Mutating an antibody Fv against a DUF3237 family protein

The target is a DUF3237 family protein from Phenylobacterium: MDNLTTEFAFEALVSIDVATKIGDTALGKRRFIGITGGTFKGPRIEGEVIPGGADWQTVRADGVTVIDAIYALKTTDGAVIAVRNLGLVSPRRMAAAMSAPAPPSTRPRGRTTG

The starting Fv, numbered sequentially along each chain: VH: QVQLVQSGAEVKKPGSSVKVSCKASGGSVSNKVISWVRQAPGQGLEWMGWIIHAEGKINYAQKFQGRVIITADESSNTAYMELNSLKSEDTAVYYCAKLMIERSISSPPITYVALHIWGQGTMVTVSS VL: DIVLTQTPLSLPVSLGDQASISCRSSQSLVDSDGDNLLHWYLQKPGQSPKLLIYKASDRFSGVPDRFSGSGSGTDFTLKISRVEAEDLGVYFCSQTLHLGPFTFGAGTKLELK

Here is the predicted structure of the unmutated complex.
């Protein structure tokens, strides 16, 4: 794919637990963050975050955090959407997280399927 | 959904100690911010401290520093608040409560927000 | 510590009235992300406090839309558009700036005339 195109689908504001540290692995420091609820809003959809998902993270030796968040959304009209948010968060210059799409499926802001 | 269930009412003499338990269900106590708040009869709410067991962090209100010990036990999924050297002014209902933590899914900063889940309260009466 | 001053301390109403409760903070409650860390609770006799509004204006899950919060910085207001019998009790504002020390206002008793 020579050129990746993306569209903004939604942003989610999630309620979470404190990270549970799993330990050091060959890939880096593993942890997960329980998702206990929240809200989401986008140009075409909005609603609530269903409790029970999690963000499974690996903090690599180079300081990059790999995000693998799996959760579900319920729209205001009752549809249920499964989301997998794969992403990378860079510690670079403390300025910004990298919001690049994760291989292979979703951007850090999430992707809707419905 | 997380629920917090506290131990029963206690009657204590001045100079003694009390240890109130707060058992979590529907989630782990260790990965939550658990706060203790008390309310004397007919009075307002007074924060005593919080614990984040998974991070090994504890913060006590200055008023109670040296008299309060807040702990958590992961194996029993229970947080505890111990108040020593009790005085009649310590007569109150003691609550445990969980703080809501919020994050944008697309961004690393988190916000510690409000106490959204409360135990039922434990009445501690201190009288001679 | 941050002092929260509630007014009035007692608010007599008739059912169906509009009610308004003020909370003033001795310091700004805006965090580094721009959120106002001021929250509102209702406590009924013999019960634990229940969260109504968080971050000044966000309605907690299950709270009726007749409750609204507004304000920023140091001055905050809770409004009830049409008081119902289940709304009677003591209202507290609270702040959680910088993860403590947490403080509470003295409370406002909403009661029937």
């Amino acid at each position: 794919m020579d050129n990746l195109t993306t569209e903004f689908a939604f942003e989610a504001l999630v309620s979470i637990d404190v990270a549970t540290k799993i330990g050091d692995t060959a890939l880096g420091k593993r942890r997960f963050i329980g998702i206990t609820g929240g809200t989401f809003k986008g140009p075409r959809i909005e609603g609530e975050v269903i409790p029970g998902g999690a963000d499974w993270q690996t903090v690599r030796a180079d300081g990059v955090t790999v995000i693998d968040a799996i959760y579900a959304l319920k729209t205001t009209d009752g549809a249920v959407i499964a989301v997998r948010n794969l992403g990378l968060v860079s510690p670079r210059r403390m300025a910004a997280a990298m919001s690049a799409p994760a291989p292979p499926s979703t951007r850090p802001r999430g992707r809707t399927t419905g | 959904q997380v629920q917090l269930v506290q131990s029963g009412a206690e009657v204590k003499k001045p100079g003694s100690s009390v240890k109130v338990s707060c058992k979590a269900s529907g989630g782990s106590v260790s990965n939550k911010v658990i706060s203790w708040v008390r309310q004397a009869p007919g009075q307002g709410l007074e924060w005593m401290g919080w614990i984040i067991h998974a991070e090994g962090k504890i913060n006590y209100a200055q008023k109670f520093q040296g008299r309060v010990i807040i702990t958590a036990d992961e194996s029993s999924n229970t947080a505890y608040m111990e108040l020593n050297s009790l005085k009649s002014e310590d007569t109150a209902v003691y609550y445990c409560a969980k703080l809501m933590i919020e994050r944008s899914i697309s961004s690393p900063p988190i916000t510690y927000v409000a106490l959204h889940i409360w135990g039922q309260g434990t009445m501690v009466t201190v009288s001679s | 510590d941050i002092v929260l001053t509630q007014t009035p301390l007692s608010l007599p109403v008739s059912l169906g009235d509009q009610a308004s409760i003020s909370c003033r903070s001795s310091q700004s409650l805006v965090d580094s992300d721009g959120d106002n860390l001021l929250h509102w609770y209702l406590q009924k006799p013999g019960q634990s406090p229940k969260l109504l509004i968080y971050k000044a204006s966000d309605r907690f899950s299950g709270v009726p839309d007749r409750f609204s919060g507004s304000g920023s910085g140091t001055d905050f207001t809770l409004k009830i558009s049409r008081v119902e019998a289940e709304d009677l009790g003591v209202y507290f504002c609270s702040q959680t700036l910088h993860l403590g020390p947490f403080t509470f206002g003295a409370g406002t008793k909403l009661e029937l005339k």

All structures and binding outcomes here are computed, not measured.

Round 1 changes H:lysine 32 to asparagine, H:isoleucine 101 to methionine, H:arginine 103 to tyrosine and H:serine 106 to leucine (H: and L: mark the binder's heavy and light chains; target residues have no prefix). As modeled, this impairs binding. H:Tyr103 hydrogen-bonds to Asp55 and Gln57, H:Met101 reaches Asp17 and Val18, and H:Leu106 meets Glu11. However, the salt bridges from H:Lys32 to Asp17 and H:Arg103 to Asp55 disappear, which may outweigh those gains.

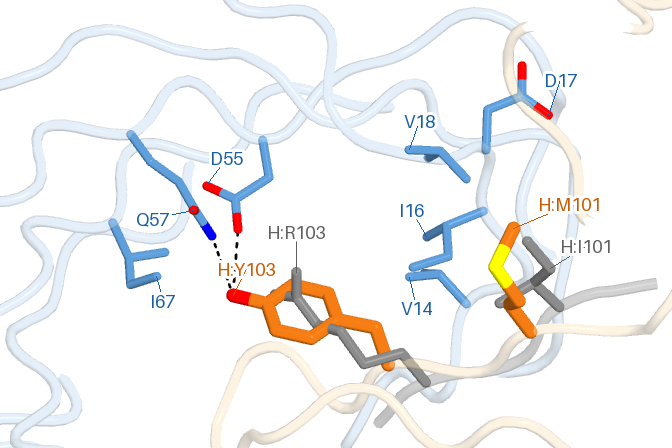
H:arginine 103 to tyrosine and H:isoleucine 101 to methionine, with old side chains gray, new ones orange, and target residues including Ile16, Asp17 and Asp55 blue. Only one of the repeated predictions is pictured each time, with dashes for its possible hydrogen bonds; the discussion ignores those that don't recur across predictions.

Round 2 changes H:glycine 56 to aspartate, H:glutamate 102 to leucine, H:proline 108 to phenylalanine and L:leucine 99 to phenylalanine. The predicted interface strengthens, and this design replaces the start as the reference, the one to build on and beat. H:Leu102 keeps the glutamate's contact with Leu13 and adds Ser15, while H:Phe108 rests against Val89, which proline only grazed. The other mutations make no steady contact, so better nonpolar packing by CDR-H3 is the likely explanation.

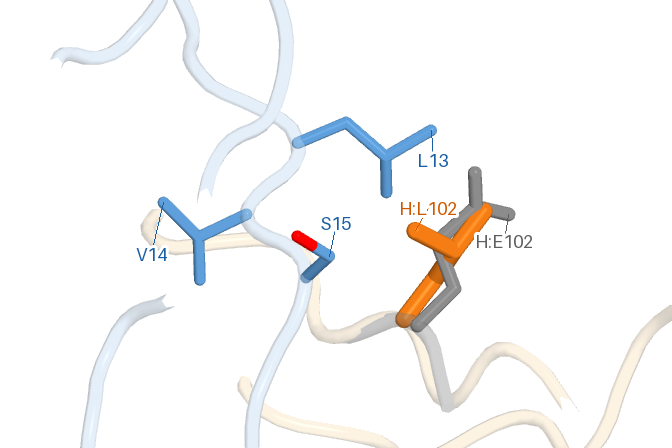
H:glutamate 102 to leucine, beside target Leu13, Val14 and Ser15.

Round 3 changes H:lysine 57 to threonine, H:methionine 100 to leucine and H:arginine 103 to tyrosine. This variant is predicted to bind more tightly and becomes the reference. In a shifted pose, H:Tyr103 keeps the backbone hydrogen bond to Val14, trades the Asp55 salt bridge for a hydrogen bond, and lies against Val14 and Ile16. A ring with a polar tip plausibly suits this mixed surface, though its effect is not isolated. H:Leu100 only brushes Ser15, and H:Thr57 has no steady partner.

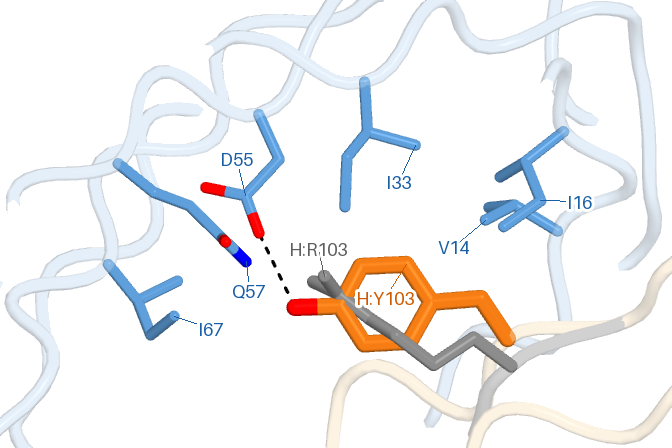
H:arginine 103 to tyrosine, with target Val14, Ile16 and Asp55.

Round 4 changes H:asparagine 31 to leucine, H:leucine 102 to lysine, H:isoleucine 105 to asparagine and H:serine 106 to aspartate. Predicted binding drops sharply. No reliable pose emerges, so we can reason only from the old contacts. Polar groups replace the hydrocarbon that covered Leu13 and Val14, and an acid replaces the serine bonded to Glu11, where it might be repelled.

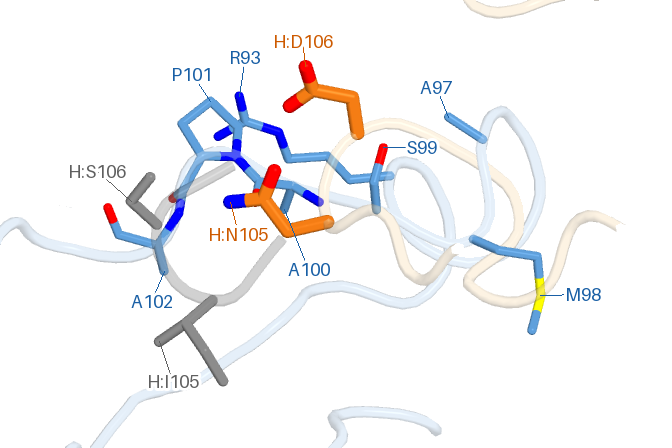
H:isoleucine 105 to asparagine and H:serine 106 to aspartate, overlaid on the reference pose with target Arg93, Ser99 and Pro101.

In round 5, changing H:valine 33 to glutamate, H:glutamate 55 to tryptophan and H:isoleucine 105 to leucine greatly decreases predicted affinity. The Fv cannot be placed with confidence. Tryptophan cannot keep the H:Glu55 salt bridge to Lys21, the new glutamate would put charge near Val18, and leucine may fit Val14 and Asn85 differently. Any of these could contribute.

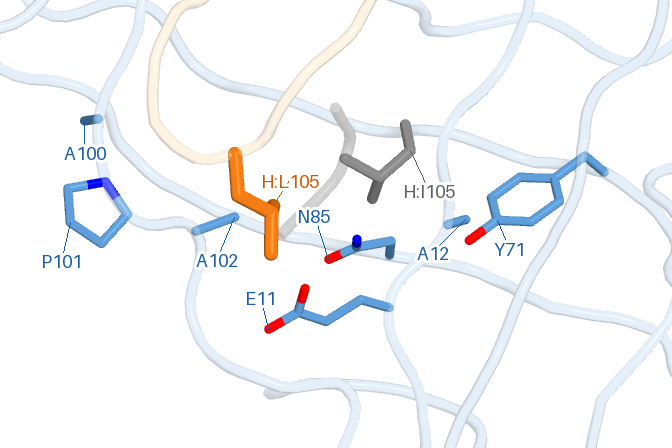
H:isoleucine 105 to leucine, overlaid on the reference pose with target Ala12, Tyr71 and Asn85.

Round 6 models H:asparagine 31 to methionine, H:valine 33 to threonine, H:tyrosine 103 to leucine and H:serine 107 to tryptophan, and the set appears to impair binding severely. The pose is again uncertain. The side chains that hydrogen-bonded to Thr20 and Asp55 are gone, and a bulky ring replaces a serine that just reached Pro101, but the cause remains unresolved.

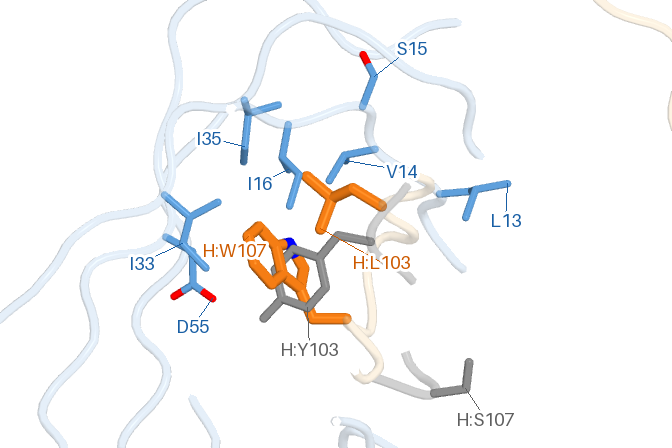
H:tyrosine 103 to leucine and H:serine 107 to tryptophan, overlaid on the reference pose with target Val14, Ile16 and Asp55.

Round 7 changes H:asparagine 31 to tyrosine, H:leucine 102 to tyrosine, H:tyrosine 103 to glycine and H:isoleucine 105 to serine. The model gives a much weaker interface. The pose moves, yet backbone hydrogen bonds to Ala12, Val14 and Val18 survive, and both new tyrosines find packing partners. What goes is the packing of H:Tyr103 and H:Ile105 around Val14, along with hydrogen bonds to Glu11, Thr20 and Asp55. Backbone pairing alone seems insufficient to hold this strand.

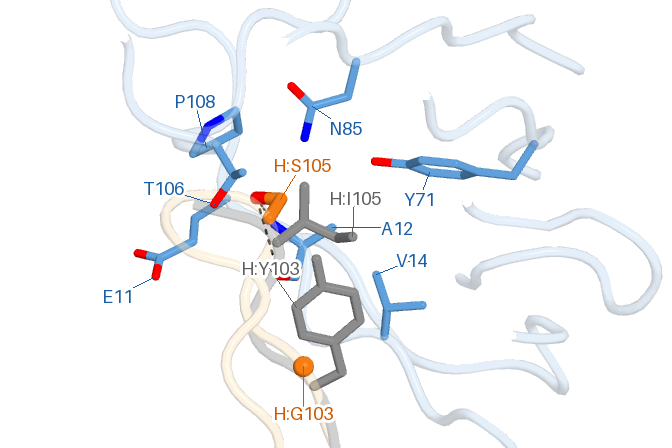
H:isoleucine 105 to serine and H:tyrosine 103 to glycine, with target Ala12, Val14 and Asn85.

Round 8 changes H:asparagine 31 to glycine, H:serine 106 to tryptophan, H:phenylalanine 108 to tyrosine and H:isoleucine 110 to tyrosine. The variant is expected to bind far less tightly than the reference. H:Trp106 leaves Glu11 for Asn85, Leu86 and Gly87, and H:Tyr108 abandons Ile67 and Val89 for Arg31 and Pro103. The added bulk may displace the loop from that hydrophobic patch, while H:Gly31 gives up the contacts with Asp17 and Thr20.

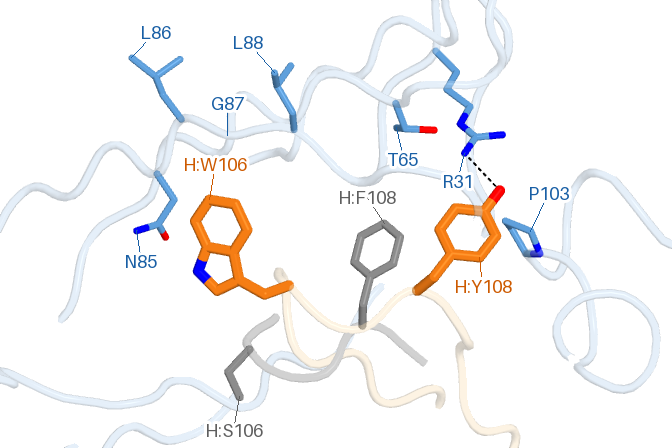
H:serine 106 to tryptophan and H:phenylalanine 108 to tyrosine, with target Arg31, Asn85 and Pro103.

Round 9 changes H:valine 33 to glutamate, H:serine 104 to glutamine and L:aspartate 33 to leucine. Computed binding falls steeply, with no trustworthy pose. The original residues touched the target lightly at most, so lost contacts do not explain it. H:Glu33 also appeared in round 5, which suggests, without proving, that an acid is unwelcome there.

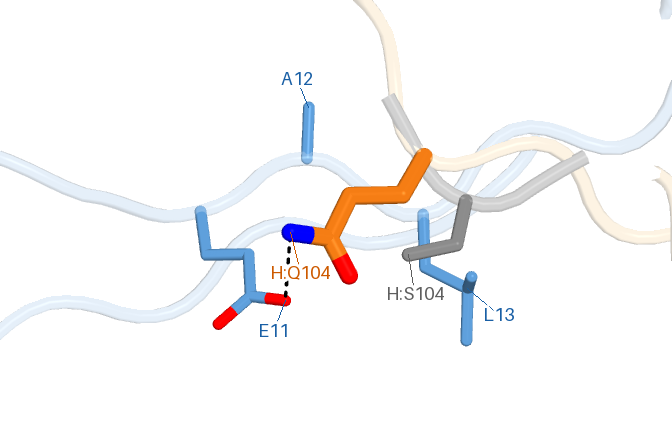
H:serine 104 to glutamine, with target Glu11, Ala12 and Leu13.

In round 10, changing H:serine 106 to glycine and H:isoleucine 110 to leucine leaves predicted affinity about the same, so the reference stands. The pose adjusts, H:Leu110 still covers Ile16, and H:Ile105 picks up Ala69. The serine's hydrogen bond to Glu11 is lost, so it is apparently either dispensable or compensated.

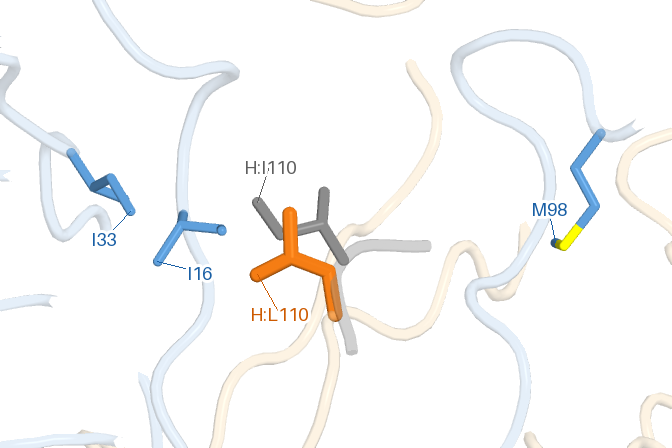
H:isoleucine 110 to leucine, with target Ile16, Ile33 and Met98.

Round 11 models H:tyrosine 103 to asparagine and H:proline 109 to alanine, and binding appears essentially unaffected. Neither is kept. In a shifted pose, H:Asn103 loses Asp55 but retains the backbone bond and the packing against Val14 and Ile16, which may matter more than reaching the acid. H:Ala109, like the proline, is peripheral.

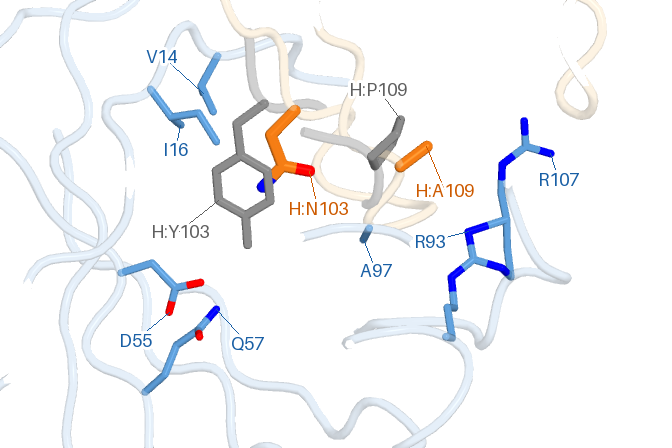
H:tyrosine 103 to asparagine and H:proline 109 to alanine, with target Val14, Ile16, Asp55 and Arg107.

Round 12 changes H:isoleucine 58 to threonine and H:proline 109 to serine. The model gives a stronger interface, and this becomes the reference. Direct contacts offer little explanation, since H:Thr58 makes no steady one and H:Ser109 only skims Ala97. The pose does move, so the benefit may be indirect, through how the loops settle.

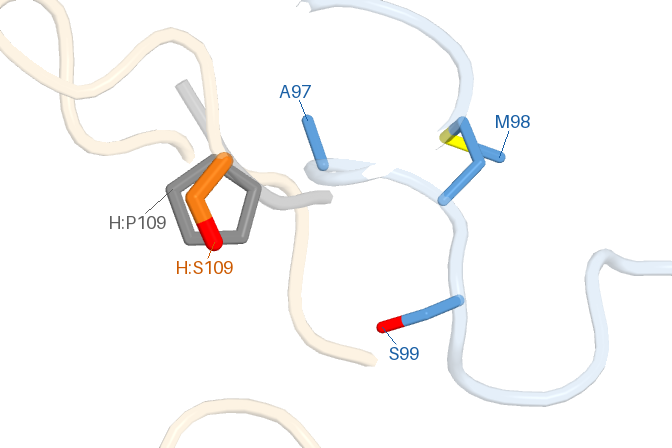
H:proline 109 to serine, with target Ala97, Met98 and Ser99.

Round 13 changes H:aspartate 56 to leucine, H:threonine 57 to tyrosine, H:serine 107 to tryptophan and H:isoleucine 110 to leucine. This variant is predicted to bind far less tightly. H:Tyr57 meets Pro103 where threonine met Pro104, H:Leu56 loses light contacts with Thr106 and Arg107, and the H:Asn31 side chain releases the Val18 backbone. H:Trp107 gains little for its size. Since H:Leu110 was tolerated in round 10, suspicion falls on the other mutations.

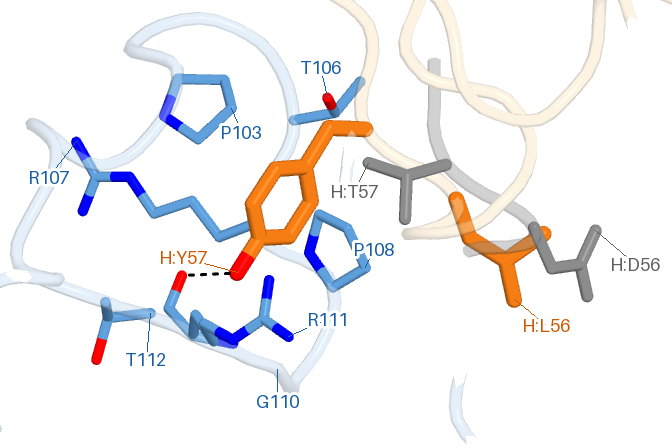
H:threonine 57 to tyrosine and H:aspartate 56 to leucine, with target Pro103, Thr106 and Arg107.

Round 14 changes H:isoleucine 101 to leucine, H:leucine 102 to phenylalanine, L:aspartate 33 to glycine and L:histidine 98 to arginine. Predicted binding goes down sharply. The heavy-chain replacements keep their local contacts, but L:Arg98 loses the histidine's packing against Pro101. As the pose shifts, H:Ile105 leaves Val14 and the H:Asn31 side chain loses its bond to Val18, so the damage may be spread across the interface.

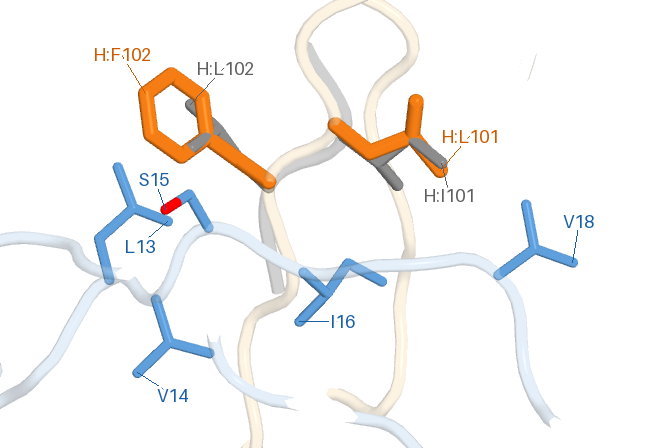
H:isoleucine 101 to leucine and H:leucine 102 to phenylalanine, with target Leu13, Ser15 and Ile16.

In round 15, changing H:lysine 32 to tyrosine, H:serine 106 to threonine, L:histidine 98 to leucine and L:phenylalanine 99 to asparagine decreases predicted affinity. H:Tyr32 leans on Asp17 without pairing with its charge, although H:Lys98 takes over the salt bridge in the altered pose. H:Thr106 settles against Glu11. The mutated light-chain residues let go of Pro101 and Pro103, which may account for part of the loss.

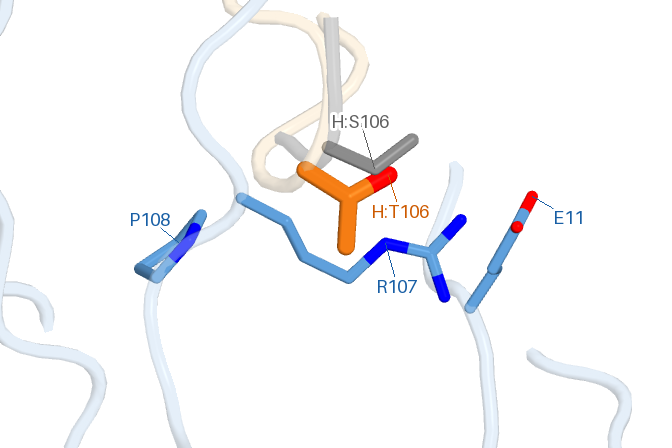
H:serine 106 to threonine, with target Glu11, Arg107 and Pro108.

Round 16 models H:lysine 32 to asparagine, H:glutamate 55 to glutamine and H:phenylalanine 108 to glycine, and binding appears badly impaired. The neutral amides forfeit the salt bridges to Asp17 and Lys21, and glycine removes the ring that lay against Ile67, Val89 and Arg93. The pose moves, and H:Asn31 loses its side-chain hydrogen bonds. Both charge pairing and packing probably contribute.

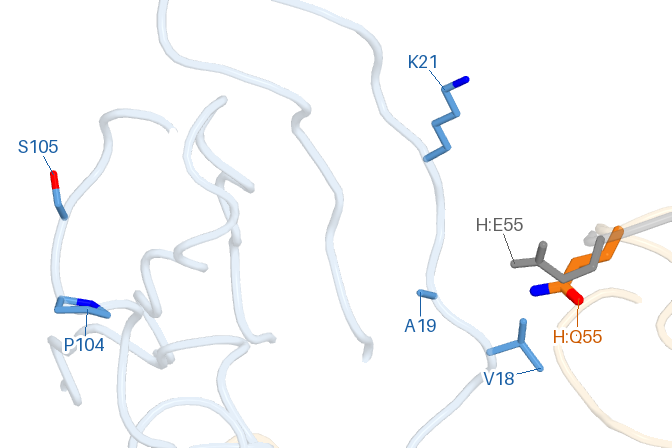
H:glutamate 55 to glutamine, with target Val18 and Lys21.

Round 17 changes H:leucine 102 to alanine and L:phenylalanine 99 to threonine. The modeled interface is much weaker. H:Ala102 reaches Leu13 but not Ser15, and L:Thr99 loses the ring's glancing contact with Pro101 and Pro103. Side-chain hydrogen bonds from H:Tyr103 to Asp55 and H:Asn31 to Val18 also break as the pose shifts, suggesting that one or both larger residues help seat the Fv.

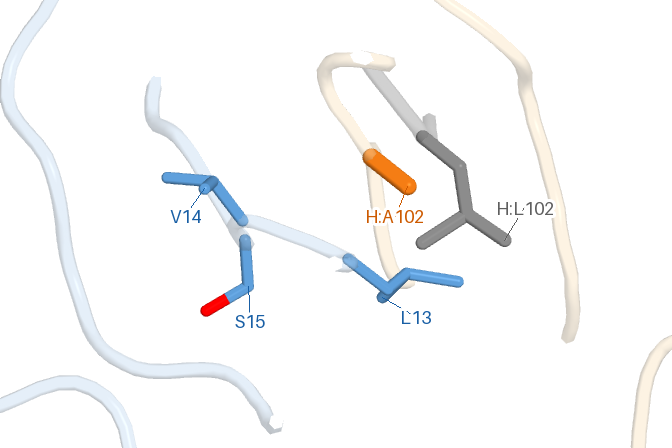
H:leucine 102 to alanine, beside target Leu13, Val14 and Ser15.

The best design overall is that of round 12, which also carries the mutations of rounds 2 and 3 and is predicted to bind far better than the start: VH: QVQLVQSGAEVKKPGSSVKVSCKASGGSVSNKVISWVRQAPGQGLEWMGWIIHAEDTTNYAQKFQGRVIITADESSNTAYMELNSLKSEDTAVYYCAKLLILYSISSFSITYVALHIWGQGTMVTVSS VL: DIVLTQTPLSLPVSLGDQASISCRSSQSLVDSDGDNLLHWYLQKPGQSPKLLIYKASDRFSGVPDRFSGSGSGTDFTLKISRVEAEDLGVYFCSQTLHFGPFTFGAGTKLELK

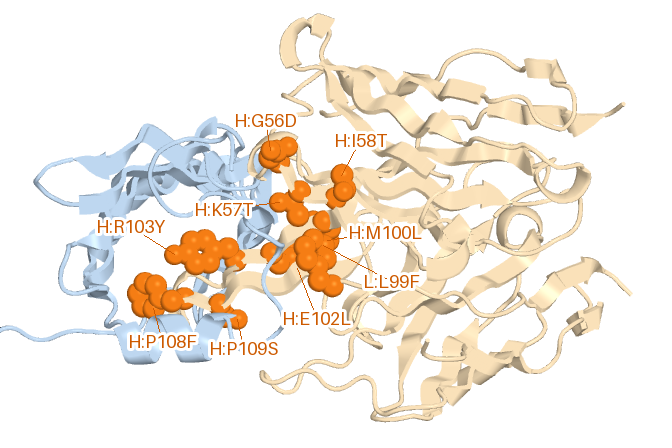
The final complex, with the target pale blue, the binder pale orange and side chains that differ from the start as orange spheres.

The predictions favor a CDR-H3 that pairs its backbone with the target strand at Val14 and Ile16 and covers the surrounding surface with largely nonpolar side chains. That means aliphatic residues at H:101, H:102, H:105 and H:110, and phenylalanine at H:108 against Ile67 and Val89. H:103 needs to cover Val14 and Ile16, as tyrosine does and asparagine also can. Around this core, the favored designs keep H:Asn31 bonded to Val18 and Thr20, a positive H:Lys32 opposite Asp17, a negative H:Glu55 opposite Lys21, and the rings of L:His98 and L:Phe99 near Pro101. Small polar residues suit H:57, H:58 and H:109.

The predictions argue against stripping the core down to glycine, alanine or serine, neutralizing the salt bridges, placing glutamate at H:33, or putting tryptophan at H:106 or H:107. Because every round combines mutations, each of these preferences is an inference from the company a mutation keeps.